The surface this minibinder covered ran from an exposed, acidic strand across neighboring loops that offered both greasy and polar side chains. It belonged to UPF0260 protein J057_22795, from Pseudomonadota. Structures and binding effects alike came from computed models of the interface, and none was measured.

The target sequence was MIAQIPFWQRKRFHEMSPAEWESLCDGCGKCCLTKLEDEDTGEVYYTDLACEYMDGDTCQCTVYSTRQQKVPDCIVLSPVVFGPDSMQDFHWLPRTCAYRLLAEDKPLPDWHPLVSGDPDSVHEAQVSVRYRTVSNAEVDEADWEEHIIHWVL

The starting design, 89 residues long, was KLVLFFPFKEEHVLELYKIAKKSFEEKKLSKEERKKVLRKIMRNIRRRAYREGFDINDPEEFLKNAEKYLKKIMSKPKDYSNLSKYNFQ

This is the structural model for those sequences.
């Protein structure tokens, strides 16, 4: 029997298969942007500096299976982060991120690839970082604050 | 004072919390204060691992640095008064 309700509406995060979990990512590339944090307040600022391993045309990681070896501080989301006993916050995620939206009991937007059936709809809606980034390997860390952006909410 | 932001691995956060829990209870820290302190300690451990070249997954190095930074931060009780819900909620 085929379920008529999409899995992201009927399953909790911990009930999802790995493939279902990974499919929630809209491919926006925002998680690969370098982020800065105010040490005192904890406020997080996004930059337009992307991980050197993100493909700027596809917004996808070119080393996904080995990303933690290549980038030890790479962001890895799992259902545990969103559980009630987590000592971590997820409100630093973009407001458009499917993981944040679903954790907040909000629907996926019409441009999400799971909804639209089109992996390019995230780019066409201008939600992704496609064509809007510079590799963080090309910019000295002393200059990173000059790259803070305000279009990732 | 902007520093590089990284979400931390859950296993490290859980291990640090086990180390810090007694101190948090003695100081009667709220959940939000505990999150802020854990994050500050984790940030310092990560920076030191980078500078000194030790493996943050090495249990002996992690424990040593966790206790060091916990002691430093818990000696400064007024640091807890600057909690911001905007970045931890």
């Amino acid at each position: 029997m085929i379920a008529q309700i999409p899995f992201w509406q009927r399953k909790r995060f911990h009930e999802m298969s790995p493939a279902e979990w990974e499919s929630l990512c809209d491919g926006c590339g925002k998680c690969c942007l370098t982020k800065l944090e105010d040490e005192d307040t904890g406020e997080v600022y996004y930059t337009d500096l992307a991980c050197e391993y993100m493909d700027g045309d596809t917004c996808q990681c070119t080393v996904y299976s080995t990303r933690q070896q290549k980038v030890p501080d790479c962001i890895v989301l799992s259902p545990v982060v969103f559980g009630p006993d987590s000592m971590q916050d997820f409100h630093w995620l973009p407001r458009t991120c499917a993981y944040r939206l679903l954790a907040e009991d909000k629907p996926l937007p019409d441009w999400h690839p799971l909804v639209s059936g089109d992996p390019d709809s995230v780019h066409e809606a201008q939600v992704s970082v496609r064509y809007r980034t510079v590799s963080n390997a090309e910019v000295d860390e002393a200059d990173w604050e000059e790259h803070i952006i305000h279009w990732v909410l | 004072k902007l520093v590089l932001f990284f979400p931390f691995k859950e296993e490290h956060v859980l291990e640090l919390y086990k180390i810090a829990k007694k101190s948090f209870e003695e100081k009667k820290l709220s959940k939000e204060e505990r999150k802020k302190v854990l994050r500050k300690i984790m940030r310092n451990i990560r920076r030191r691992a980078y500078r000194e070249g030790f493996d943050i997954n090495d249990p002996e190095e992690f424990l040593k640095n966790a206790e060091k930074y916990l002691k430093k931060i818990m000696s400064k009780p007024k640091d807890y008064s600057n909690l911001s819900k905007y970045n931890f909620q």

A short binder strand paired with target K35, E37 and E39, while two binder helices gathered around target M87. Each candidate carried replacements in the binder and was compared with the working design, the best so far.

We began with L2R/E10R/R47A. L2 had nestled among target L36, D38, Y45 and E145, E10 had hydrogen-bonded to target Q88, and R47 had formed a salt bridge with target E39. Predicted affinity decreased sharply, and the model found no reliable placement. Putting charge in a partly hydrophobic site and removing a salt bridge were both plausible costs.

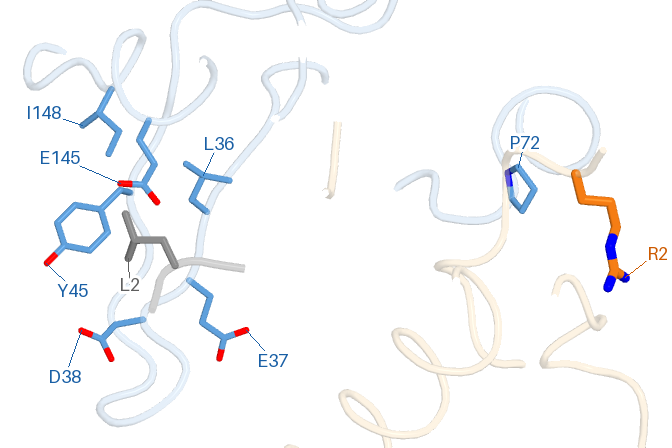
L2R overlaid on the earlier pose near target L36 and Y45, with the old side chain gray, the new orange and target residues blue. The close-ups each come from a single predicted structure, whose polar contacts are dashed; the description keeps to bonds found in a majority of the models.

Next came K9R/R47Q/N82Y. K9 had grazed target Q88, R47 had paired with target E39, and N82 had lacked a steady partner. This candidate was far less likely to bind, by the model, and its position was uncertain. Glutamine lacks arginine's charge, which may have mattered beside an acid.

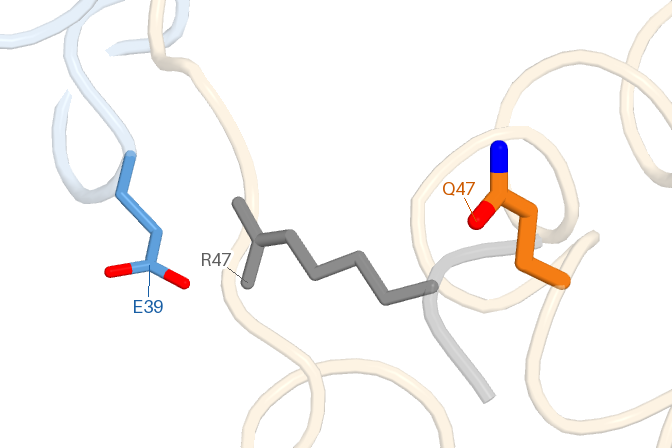
R47Q overlaid on the earlier pose beside target E39.

In P7Q/E10D/Y17E, the original residues had met target I75 and W92, Q88, and M87, respectively. The combination was predicted to improve binding and became the working design. Q7 hydrogen-bonded to target W92, D10 bonded to target S78 as well as Q88 and touched V80, and E17 stayed against target M87. The added polar contacts probably helped.

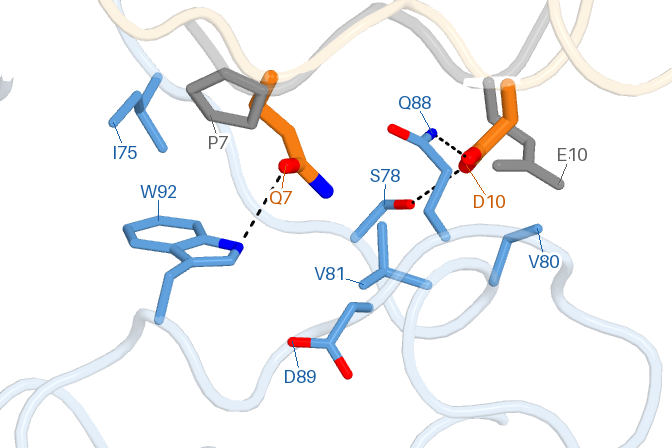
E10D and P7Q with target S78, Q88 and W92.

F6W/Q7I/E17M changed F6, which lay on target D73, along with the new Q7 on target W92 and E17 on M87. Predicted affinity decreased steeply. The binder shifted, W6 found no lasting partner, and I7 touched target I75 instead of W92. Isoleucine cannot supply glutamine's side-chain hydrogen bond, one possible reason.

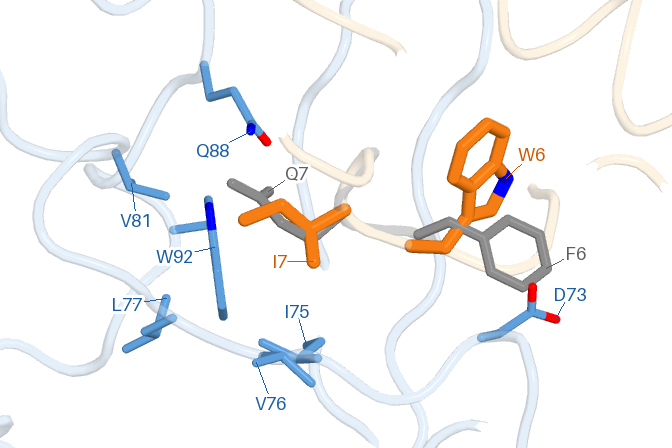
Q7I and F6W near target D73, I75 and W92.

With L2V/V13Q/R46H, we came back to the leucine by target L36 and Y45. V13 had contacted target M87 and Q88, and R46 had paired with target D73. The model judged binding much less likely and gave no dependable pose. Valine may have been too short, and histidine is usually uncharged.

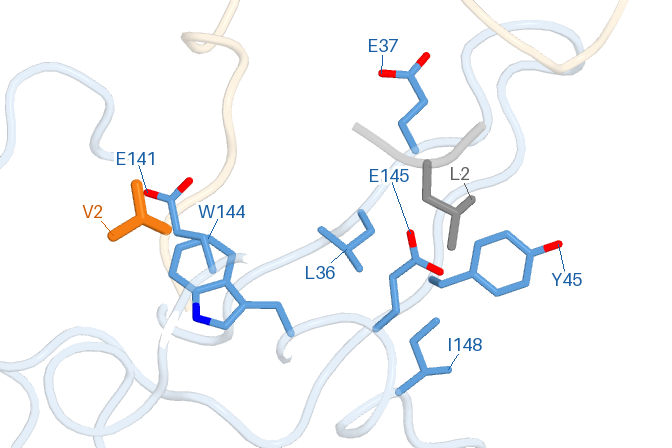
L2V overlaid on the earlier pose near target L36 and Y45.

L2K/K31L/R43K altered that leucine again, plus K31, bonded to the backbone of target P84, and R43, which held target E37 and E39. It was predicted to impair binding severely, leaving the placement unresolved. Lysine perhaps suited the leucine's site poorly, while leucine at 31 could not donate a side-chain hydrogen bond.

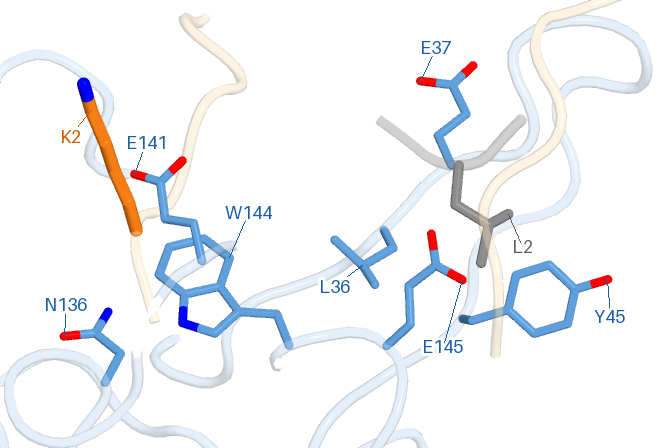
L2K overlaid on the earlier pose near target L36, Y45 and E145.

V3I/L4P/R43K involved V3, paired through its backbone with target E37, L4, which brushed target W144, and again R43 at target E37 and E39. Predicted affinity increased, and all three replacements were carried forward. I3 preserved the pairing and P4 rested against target W144. K43 gave up the salt bridge but lay along target D40, T41 and G42. Proline may have stiffened the strand in a useful shape, and R43K alone seemed unlikely to explain the previous decline.

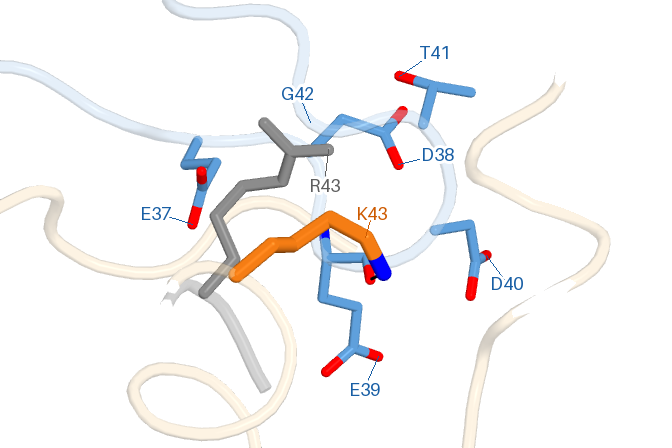
R43K beside target E37 through G42, with the old binder overlaid on the new pose.

Then came L2Y/F6H/E17K, at the leucine by target Y45, the ring on target D73 and the glutamate now bonded to the backbone of target M87. By the model, this candidate was less likely to bind. Y2 kept leucine's partners and reached target I148, and K17 bonded to the backbone of target D85 instead. Binder P4 lost target W144, so the larger tyrosine may have nudged the strand.

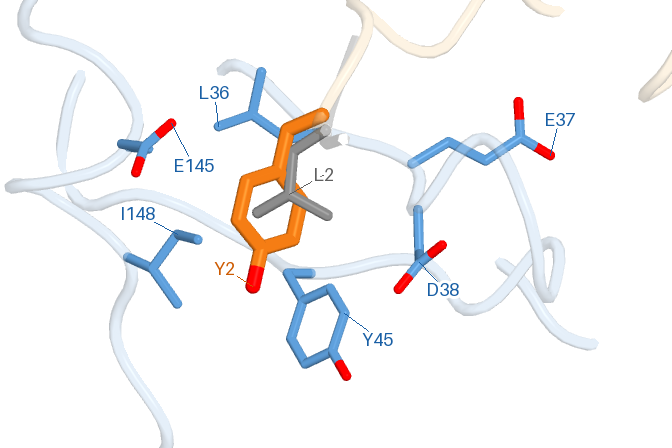
L2Y among target L36, Y45, E145 and I148.

Before F5Y/D10E/R39K, F5 had sat among target K35, L36, E37, V44 and W92. D10 had bonded to target S78, and R39 to target G42 and H91. These replacements were predicted to impair binding. Y5 and E10 kept their partners, while K39 traded its hydrogen bonds for a salt bridge with target D89. Binder E17 and F24 lost contacts with target M87, possibly the greater cost.

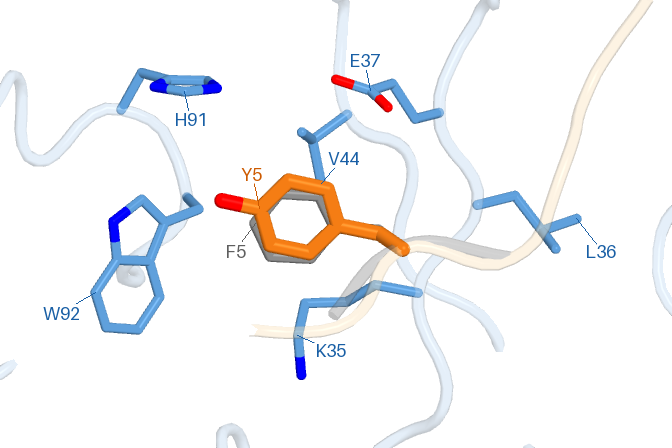
F5Y among target K35, V44 and W92.

K1H/V13H/R39Y touched K1, paired with target E39, V13 against target Q88, and R39 between target G42 and H91. Here predicted affinity decreased. Both histidines kept the old contacts, and Y39 hydrogen-bonded to target E37 and G42. Binder contacts with target W144 and M87 fell away, however, which may have outweighed the new bond.

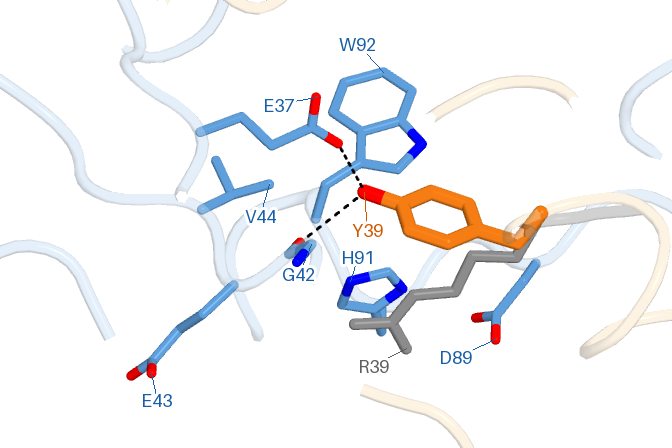
R39Y near target E37, G42 and H91.

In R39K/R46E/L83M, R39 had held target G42 and H91, R46 had by now paired with target E37, and L83 had skimmed target D40 and T41. The candidate was less likely to bind, according to the model. K39 moved to target M87, and E46 faced target E37 with the same charge. Turning attraction into repulsion was the likeliest cause.

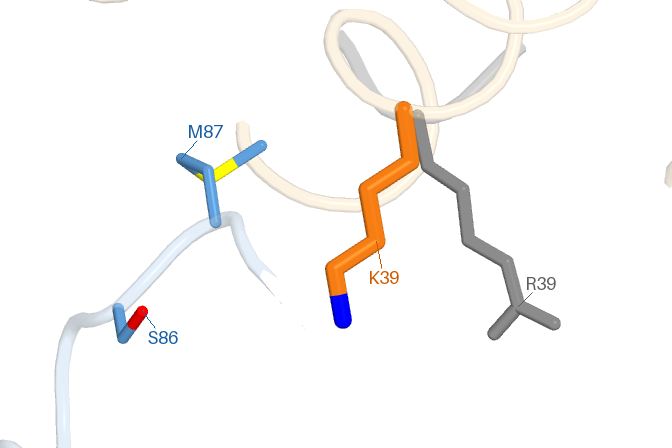
R39K near target S86 and M87, with the old binder overlaid on the new pose.

L2N/Q7T/N87D changed the leucine by target L36, the glutamine on target Q88 and W92, and an asparagine bonded to target D40. A large decrease in affinity was predicted, with no trustworthy pose. Asparagine offers little hydrophobic surface at position 2, and binder D87 might have repelled target D40.

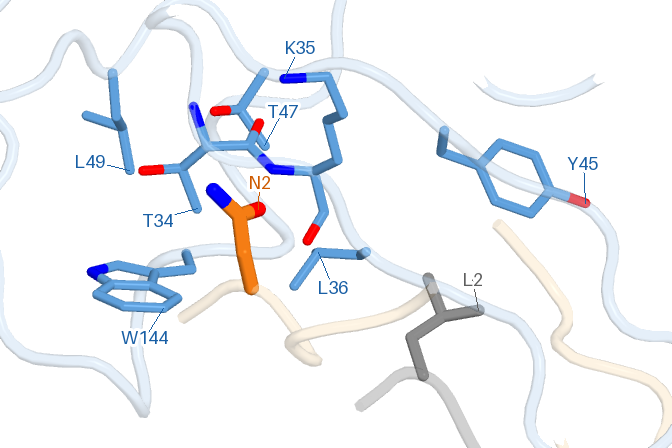
L2N overlaid on the earlier pose near target L36 and Y45.

For L16F/R34Q/R51K, L16 had no regular partner, R34 leaned on target M87, and R51 paired with target E39. Predicted affinity stayed about level, and the working design remained. Q34 only grazed target M87, but K51 kept the salt bridge, suggesting that either positive side chain could serve there.

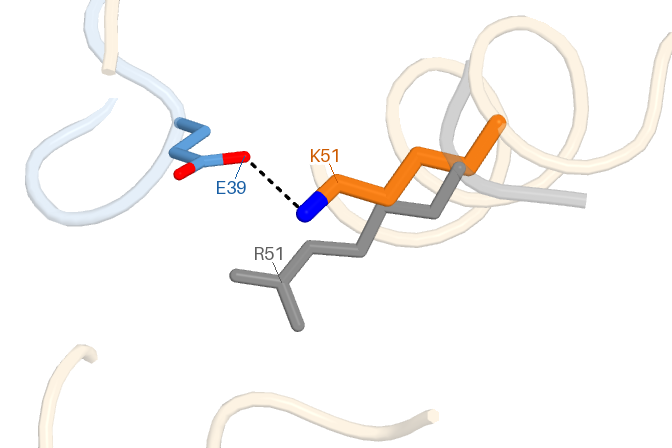
R51K beside target E39.

F5K/F6H/R47K altered the ring by target V44 and W92, its neighbor on target D73, and the arginine at target E39. The model predicted impaired binding. K5 lost target L36, H6 hydrogen-bonded to target D73, and K47 moved its salt bridge to target D40. Binder Q7 also let go of target Q88 and W92. Lysine probably filled the aromatic site less well.

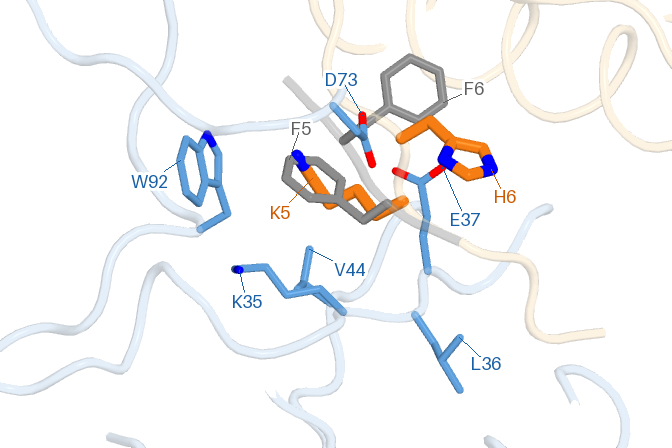
F5K and F6H near target V44, D73 and W92.

L2N/F5Y/R47Y revisited the leucine at target Y45, the phenylalanine at target W92 and the arginine at target E39. Binding became far less likely in the model, which could not place the binder with confidence. Y5 had held its site earlier, so suspicion fell more on positions 2 and 47.

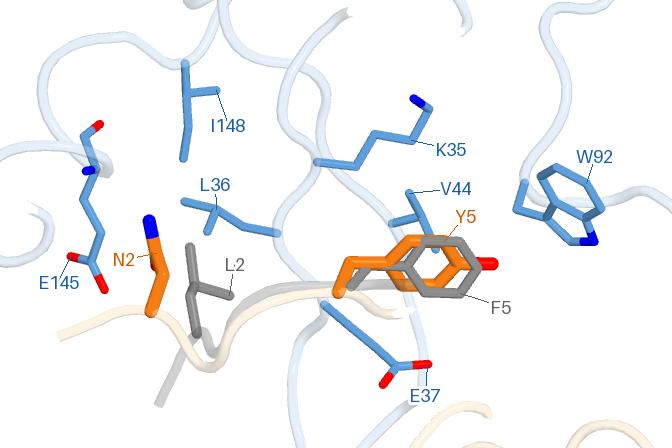
F5Y and L2N overlaid on the earlier pose near target L36, V44 and W92.

In F6Q/L38M/K76T, F6 had rested on target D73, L38 on target M87, and K76 on nothing consistently. Predicted affinity increased, and this became the working design. Q6 hydrogen-bonded to target D73, M38 stayed on target M87, and T76 remained free. An amide plausibly suited the acid better than a phenyl ring did, though histidine had made such a bond in a candidate that fared worse.

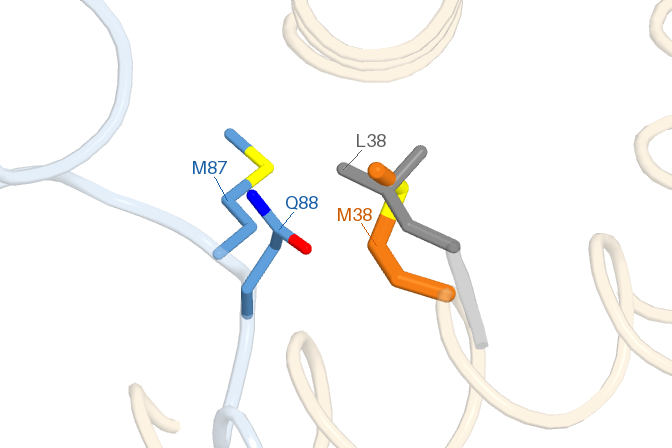
L38M beside target M87 and Q88.

That candidate was the best overall, with a confidently modelled interface, and was far more likely than the start to bind, by the model. It combined P7Q/E10D/Y17E, V3I/L4P/R43K and F6Q/L38M/K76T.

Its sequence was KLIPFQQFKDEHVLELEKIAKKSFEEKKLSKEERKKVMRKIMKNIRRRAYREGFDINDPEEFLKNAEKYLKKIMSTPKDYSNLSKYNFQ

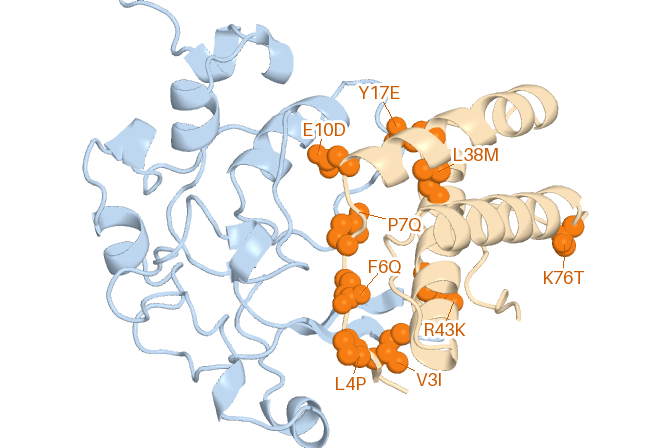
The final complex, with the target pale blue, the binder pale orange and side chains differing from the start as orange spheres.

What did this target want? Because replacements always came in groups, each preference was an inference. The predictions favored backbone pairing with target K35, E37 and E39, anchored by leucine at binder position 2 and phenylalanine at 5, with proline at 4 against target W144. They favored polar side chains at binder positions 6, 7 and 10, bonding to target D73, Q88 and S78, and cover for target M87 from binder E17, F24 and M38. Positive charges at binder positions 39, 46, 47 and 51 complemented target D89, E37 and E39, with arginine preferred at 47. The predictions argued against short or charged residues at position 2, a neutral residue at 47, and acids facing the target's acidic strand and loop.